# A nanobody interface with a nuclear transport factor 2 family protein

## The starting pose

The starting design is a nanobody that lies along a helix of its target, a nuclear transport factor 2 family protein from *Novosphingobium*, and extends CDR3 toward neighbouring loops and strands. All structures and binding effects described here are predictions, and none has been measured.

Target sequence: MRLTWQTLRDRAELLDCLTRYAQGVDQRSWPLYDSAFHESAQVEVPGYMDAALSFVAFREMLASTFDALRLSGQHLLGNMRAEIDGDSARTVTEFLATTLEQAEGGSLREVTPGLYIDDFRRIDGEWRIVRHAIVRKAADGAVIPFASPIADAVRATLATDWLAVAASH

Starting nanobody: QVQLVESGGGLVQAGGSLRLSCTASGRTISSYDLAWFRQAPGKEREFLATVNAVGDRTYYMDSVKGRFTISRDKGKNTVYLQMDSLKPEDTAVYYCTAYTFRNPISIYWGQGTQVTVSS

A model of the two together, with the target as the first chain:
């Protein structure tokens, strides 16, 4: 991708959008969380969610569940690769989440690696998420086979026509 | 794999009551939170209420607080939604949900049960 001032600004804004999501969840700042999303945005957890949810429904489930159980949380984002076509974009971003949660018999610290695959639309000069896919790489303590399905889950998620999805928003 | 079956829907007059039931089956259902959603025609699925895996904490959206009561049986595989003071705007398909945001994040849906509140 050729570096221009526009591509530098677009990438910075895409990363800022994902950052507002991550910090919104970690800080339980739902206005910050909401600011990352287009009003029609959908959230998916491939292989672990039967149907996509609106980002509002996903927020309500997070708020109702995590306030009761989560003692702390932190998402670190990195290795963001972006494809940009006009007012449409797709990113693949690695995340590492560390959580401390109340569990039976005490508290549990978990480390969760994964990918965010996000489709964006720029509307009125601002980038917003229209599709947020959470793709897990592994659960803590799991034995991962050499023929891991993570690459298959990534390929299936990327197989969606992200230009058509972004354009319909 | 978790399977959910709702029952107890039907037609009821405004001001009436219904009790919905949902029976969950599958591996480790006792570690899942259980919730109710609804979807009116042409609208998004709306979160209503949840009861945690232990069964000692509940959460309600303001739109149903005081009218709806979620509860979970001691076997932990059945969740109920007692719906009182029903209004025509409560007409929807009601879905049972089993979910966890622990590792791995999982969200399963039932097939839904219709509730119709006539004026």
């Amino acid at each position: 991708m050729r570096l221009t001032w526009q591509t530098l600004r677009d990438r910075a804004e895409l990363l800022d959008c994902l950052t507002r999501y991550a910090q919104g969840v970690d800080q339980r700042s739902w206005p910050l969380y909401d600011s990352a999303f287009h009003e029609s945005a959908q959230v998916e957890v491939p292989g672990y969610m039967d149907a996509a949810l609106s980002f509002v429904a996903f927020r309500e489930m997070l708020a109702s569940t995590f306030d009761a159980l989560r003692l702390s949380g932190q998402h670190l984002l990195g290795n963001m690769r972006a494809e940009i076509d006009g007012d449409s974009a797709r990113t693949v971003t690695e995340f590492l989440a560390t959580t401390l949660e109340q569990a039976e018999g005490g508290s549990l610290r978990e480390v969760t690696p994964g990918l965010y695959i996000d489709d964006f639309r720029r509307i009125d000069g601002e980038w917003r998420i229209v599709r947020h896919a959470i793709v897990r790489k592994a659960a803590d303590g799991a034995v991962i086979p050499f023929a891991s399905p993570i690459a298959d889950a990534v390929r299936a998620t990327l197989a969606t026509d992200w230009l058509a999805v972004a354009a319909s928003h | 794999q978790v399977q959910l079956v709702e029952s107890g829907g039907g037609l009821v007059q405004a001001g009436g009551s219904l009790r919905l039931s949902c029976t969950a089956s599958g591996r480790t259902i006792s570690s899942y939170d259980l919730a109710w959603f609804r979807q009116a025609p042409g609208k998004e699925r709306e979160f209503l209420a949840t009861v945690n895996a232990v069964g000692d904490r509940t959460y309600y959206m303001d739109s149903v607080k005081g009218r709806f009561t979620i509860s979970r049986d001691k076997g932990k595989n059945t969740v109920y939604l007692q719906m009182d003071s029903l209004k025509p705007e409560d007409t929807a398909v009601y879905y049972c949900t089993a979910y966890t945001f622990r590792n791995p994040i999982s969200i399963y849906w039932g097939q839904g049960t219709q509730v119709t509140v006539s004026s």

Numbering is sequential along each chain, and all edits are to the binder. In CDR3, Y99 and F101 rest on the helix around target M61 and T65, N103 hydrogen-bonds to target T112 and R136, and residues 104, 105 and 107 meet target V45, Y48 and M49. CDR2 and the framework also touch the helix. Each candidate is built on, and compared with, the incumbent, the best design so far.

## CDR3 and the target's loops and strands

The first candidate combines T50I, I105T and I107G, and underperforms the starting design by a wide margin in silico. It has no reliable pose. Binder I105 lay against target V45, and I107 against target M49 and M61, so lost hydrophobic bulk is a plausible cause, although T50I may contribute.

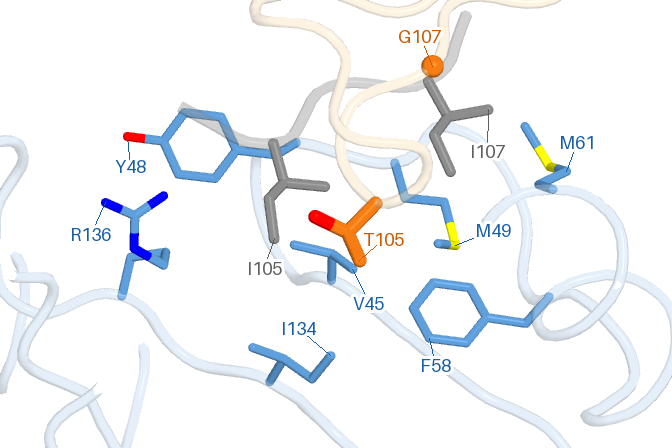
I105T and I107G laid onto the earlier pose near target V45, M49 and M61, with old side chains gray, new ones orange and target residues blue. Throughout, dashed lines are the polar contacts of just the one model drawn; the discussion ignores those that don't recur across predictions.

I107M alone also underperforms in silico. Methionine still covers target M49 and M61, but the backbone hydrogen bond to target Y48 disappears, which may be the cost in this pose.

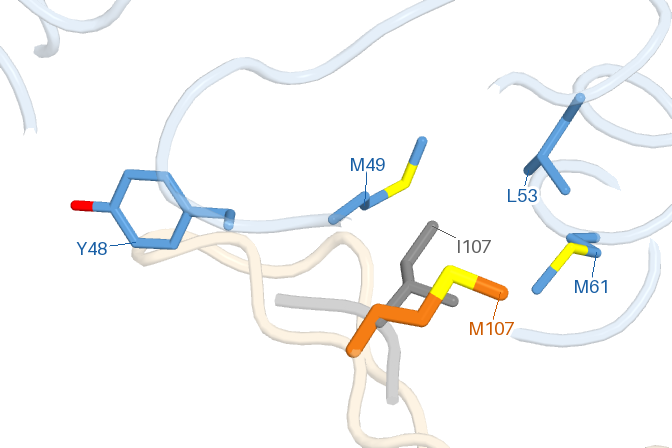
I107M beside target Y48, M49 and M61.

With S106R, the candidate outperforms the incumbent in silico and replaces it. The serine only grazed target Y48, and the arginine finds no stable partner, so local contacts do not explain the gain. The pose shifts, however: binder D33 and N52 engage the helix around target S64, while binder F47, Y59 and M61 lose contacts with it.

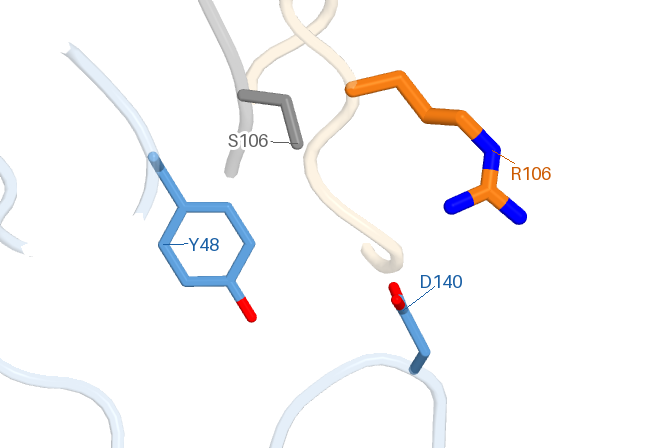
S106R near target Y48 and D140.

Pairing N52Y with N103H yields a candidate that underperforms severely in silico. The tyrosine extends from target S64 to T65 and A68, and the histidine keeps a hydrogen bond to target R136. Yet the pose moves and binder D33 loses its hold on the helix, suggesting that the larger side chains displace useful contacts.

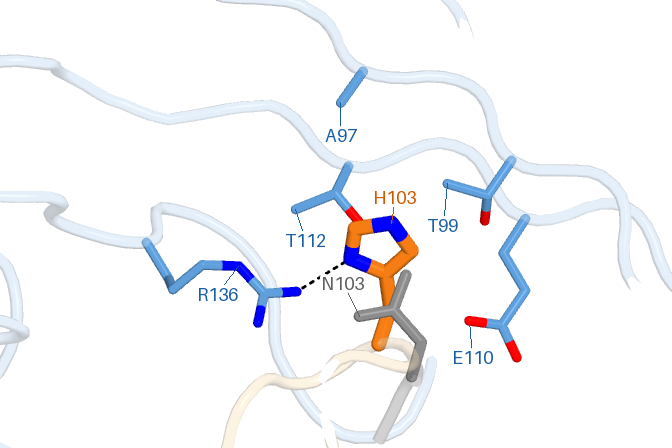
N103H among target E110, T112 and R136.

I105F together with I107M outperforms in silico, and both edits are carried forward. Phenylalanine retains the contacts with target Y48 and R136 and adds V45, as a broad ring could. Methionine keeps target M49 but leaves Y48. Since I107M alone hurt in the earlier pose, phenylalanine is the likelier source of the gain, though it is not tested separately.

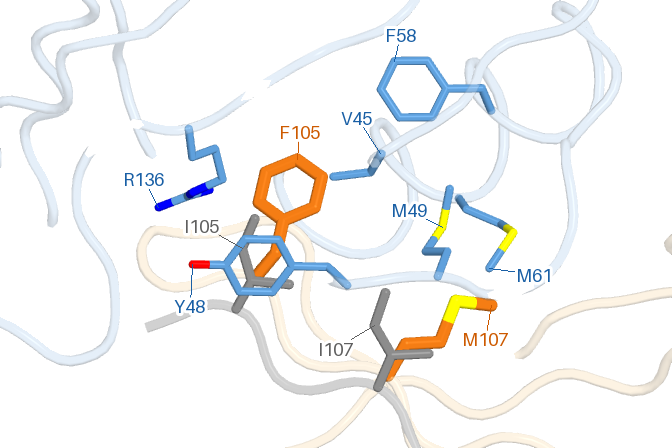
I105F and I107M beside target V45, Y48, M49 and R136.

## The helix face and its margins

The candidate bearing V54L and Y99H underperforms heavily in silico. Binder V54 only brushed target A68, whereas Y99 leaned on target M61; after the edits, no pose is dependable.

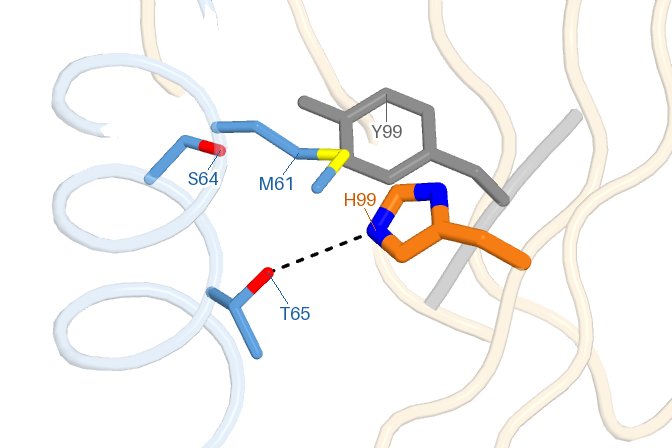
Y99H near target M61, S64 and T65.

Y99H by itself likewise underperforms by a large margin in silico, again without a credible pose. This edit is therefore sufficient for the loss. The smaller, more polar histidine probably covers target M61 less well than tyrosine.

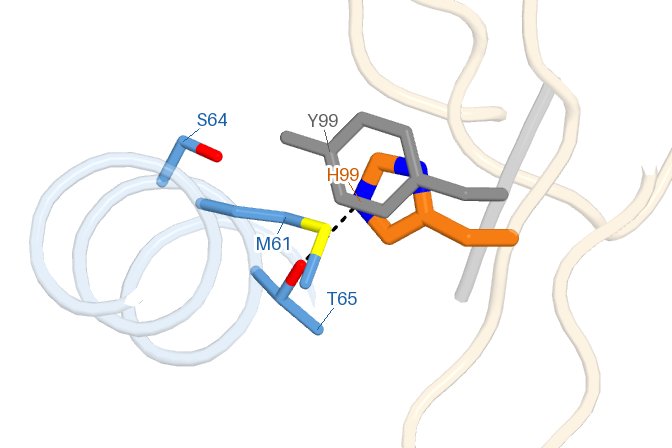
Y99H with target M61, S64 and T65.

Next come N103D and R106P, which together greatly underperform in silico. Aspartate turns the hydrogen bond with target R136 into a salt bridge, but proline removes the salt bridge that binder R106 makes with target D140 in this incumbent. The pose shifts and binder D33 loses helix contacts. Proline may also constrain the loop unfavourably.

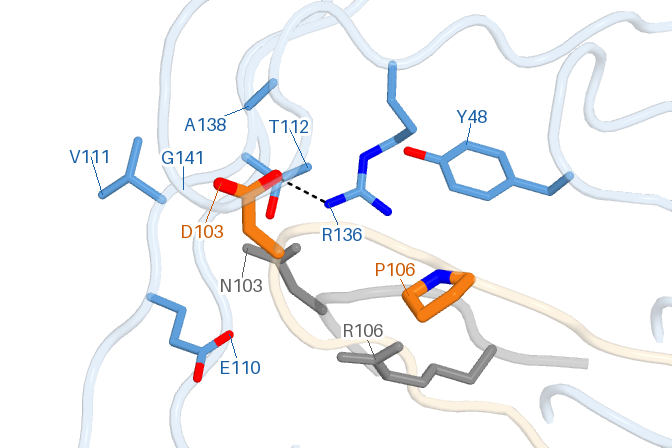
N103D and R106P near target Y48, T112 and R136.

F101N with F105Q falls far short, underperforming in silico with no trustworthy pose. Binder F101 covered target F58, M61, L62 and T65, while F105 covered target V45, Y48 and R136. Polar amides are presumably poor substitutes on these largely hydrophobic surfaces.

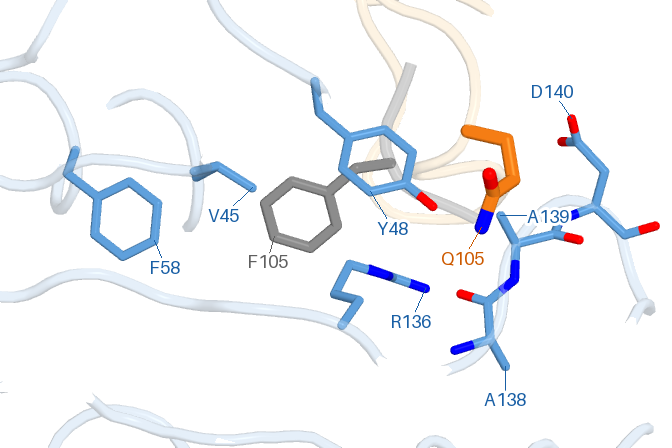
F105Q laid onto the earlier pose near target V45, Y48 and R136.

Combining D33N, A53W and Y99H produces a candidate that underperforms drastically in silico. It docks differently: residue 33 moves from target S64 and T65 to L69, residue 99 moves from target M61 to T65, and the tryptophan only skims the target. Y99H alone could account for the loss.

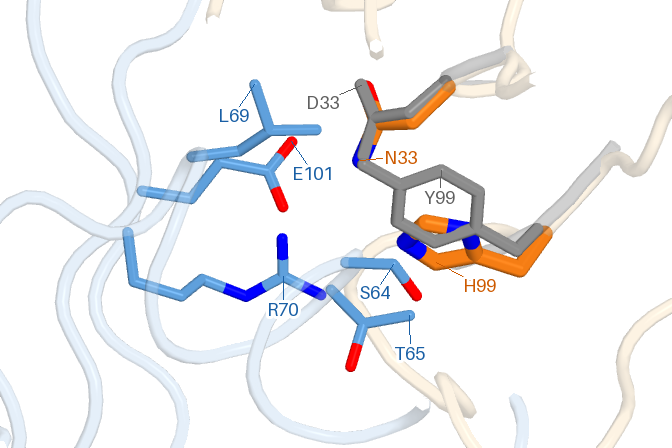
D33N and Y99H near target T65 and L69, with the old binder laid onto the new pose.

The hydrophobic pair F101M and F105L also strongly underperforms in silico. Methionine preserves the contacts at position 101, but leucine keeps only target Y48, giving up V45 and R136. Hydrophobicity alone seems insufficient, although the two edits cannot be separated.

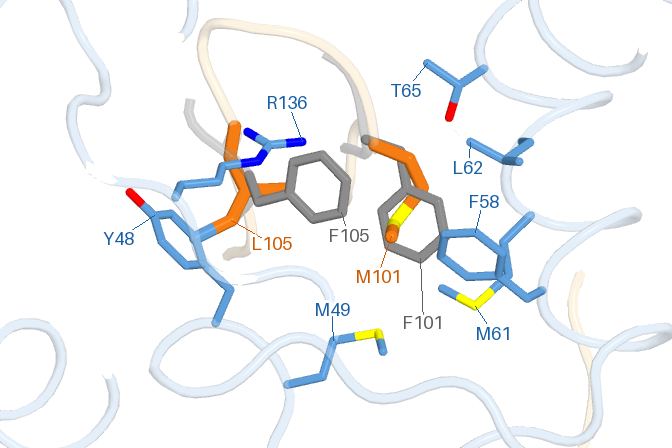
F101M and F105L beside target Y48, F58, M61 and R136.

Made alone, F101L underperforms by a wide margin in silico. Leucine still touches target F58, M61 and L62, but loses both the packing and the backbone hydrogen bond with target T65. Binder R57 also loses its salt bridge to target E60. The phenyl ring's size and shape may help seat the wider interface.

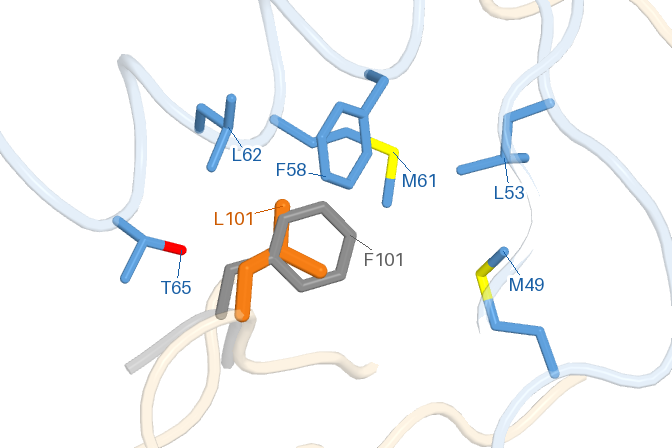
F101L among target F58, M61, L62 and T65.

A candidate carrying D33T, Y99D and F101Y underperforms severely in silico and has no reliable pose. All three original residues touched the helix. Placing a charge where tyrosine covered target M61 is probably costly, but no edit is isolated.

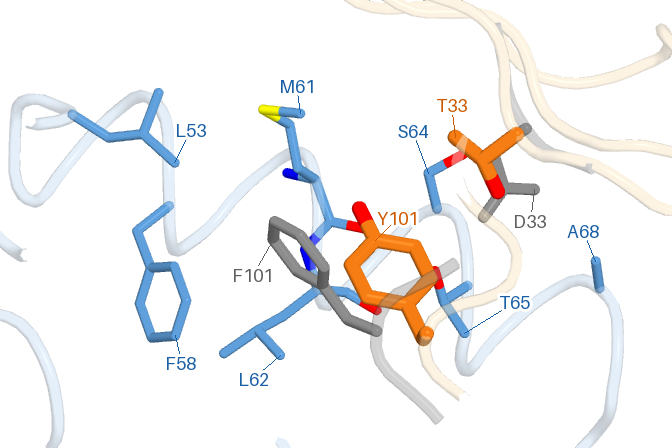
F101Y and D33T laid onto the earlier pose near target M61, S64 and T65.

F101Y, R102D and F105I together leave the design underperforming heavily in silico, its pose uncertain. Binder R102 lay on target T65 and L69 and formed a salt bridge with target E101, which aspartate would be expected to repel. The added hydroxyl at 101 and the lost ring at 105 may also matter.

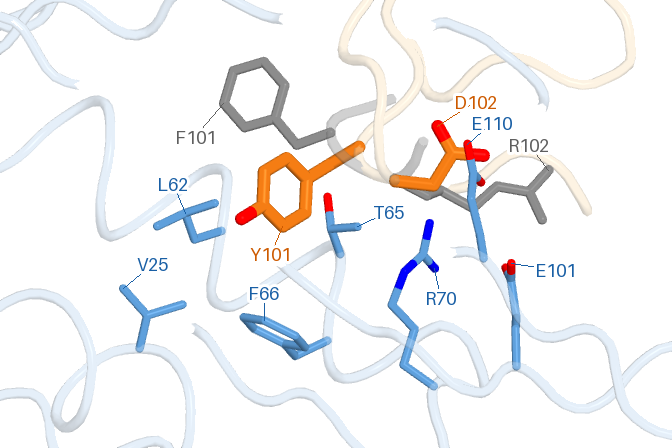
F101Y and R102D near target T65, F66 and E101.

Y59E, Y99M and N103D make another candidate that greatly underperforms in silico. Without a dependable pose, the cause is open. Glutamate brings a like charge to where binder Y59 touched target E60, methionine removes the ring over target M61, and aspartate alters the partner of target R136.

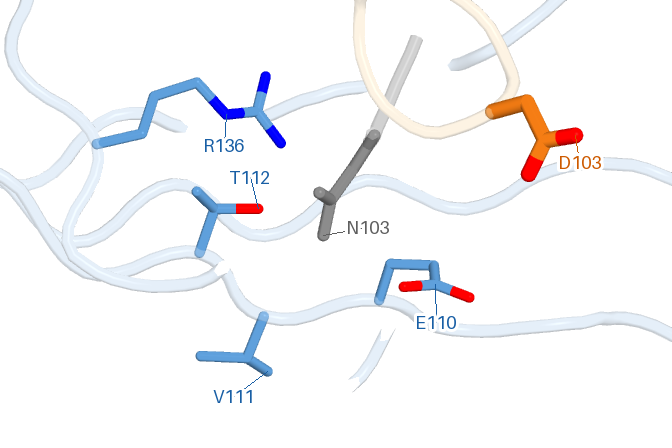
N103D laid onto the earlier pose near target E110, T112 and R136.

## CDR1 and CDR2 along the helix

The combination of R27V, D33N and V54L outperforms in silico and becomes the incumbent. Leucine rests on target A68, which valine only brushed, plausibly because it reaches farther. Asparagine keeps target S64 and a hydrogen bond to T65, though it loses the one to that residue's backbone. Position 27 has no stable contact before or after, and binder M107 gains target M61. No single edit can take the credit.

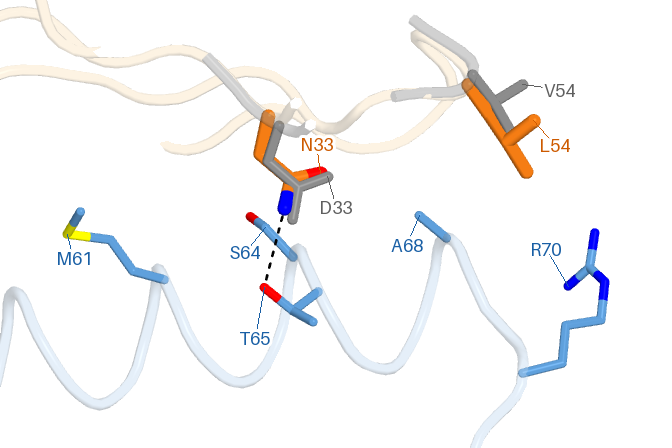
D33N and V54L beside target S64, T65 and A68.

With N52K and A53R, the candidate underperforms by a large margin in silico. Lysine adds a hydrogen bond to the backbone of target S64 and reaches A68, while arginine makes only glancing contacts. The pose shifts, taking binder N33 off target S64 and T65, and binder L54 off A68. Long side chains may crowd this edge.

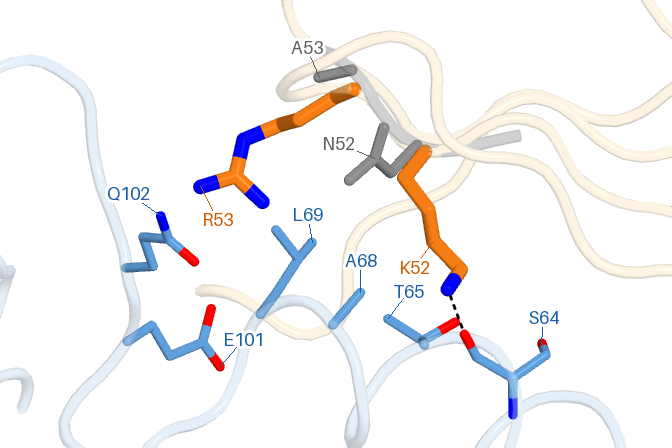
N52K and A53R near target S64, A68 and L69, with the old binder laid onto the new pose.

## The complex as a whole

The best design carries R27V, D33N, V54L, I105F, S106R and I107M. It far outperforms the starting nanobody in silico, and its interface is predicted with confidence.

Final nanobody: QVQLVESGGGLVQAGGSLRLSCTASGVTISSYNLAWFRQAPGKEREFLATVNALGDRTYYMDSVKGRFTISRDKGKNTVYLQMDSLKPEDTAVYYCTAYTFRNPFRMYWGQGTQVTVSS

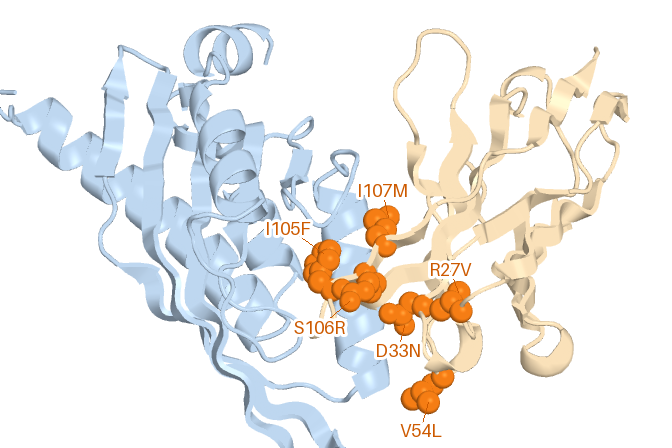
The final complex, with the target pale blue, the binder pale orange and side chains that differ from the start as orange spheres.

## What the target asks of a binder

The predictions favor an aromatic centre on the helix: binder Y99 over target M61, and F101 across target F58, M61, L62 and T65. These positions have the clearest evidence, since a single edit at either causes a large predicted loss. The loop patch of target V45, Y48 and M49 appears to suit phenylalanine at binder 105, with methionine at 107 alongside it.

Around this centre, the favored design pairs binder R57 with target E60 and D67, R102 with target E101, and R106 with target D140. Compact binder asparagines at 33, 52 and 103 meet target T65, S64 and R136 respectively, and binder L54 covers target A68.

The predictions argue against smaller or more polar residues at the aromatic positions and, from combined edits only, against bulk at binder 52 and 53 or acids facing the target's glutamates. They also caution against adding a hydrogen bond or salt bridge at the expense of the binder's hold on the helix.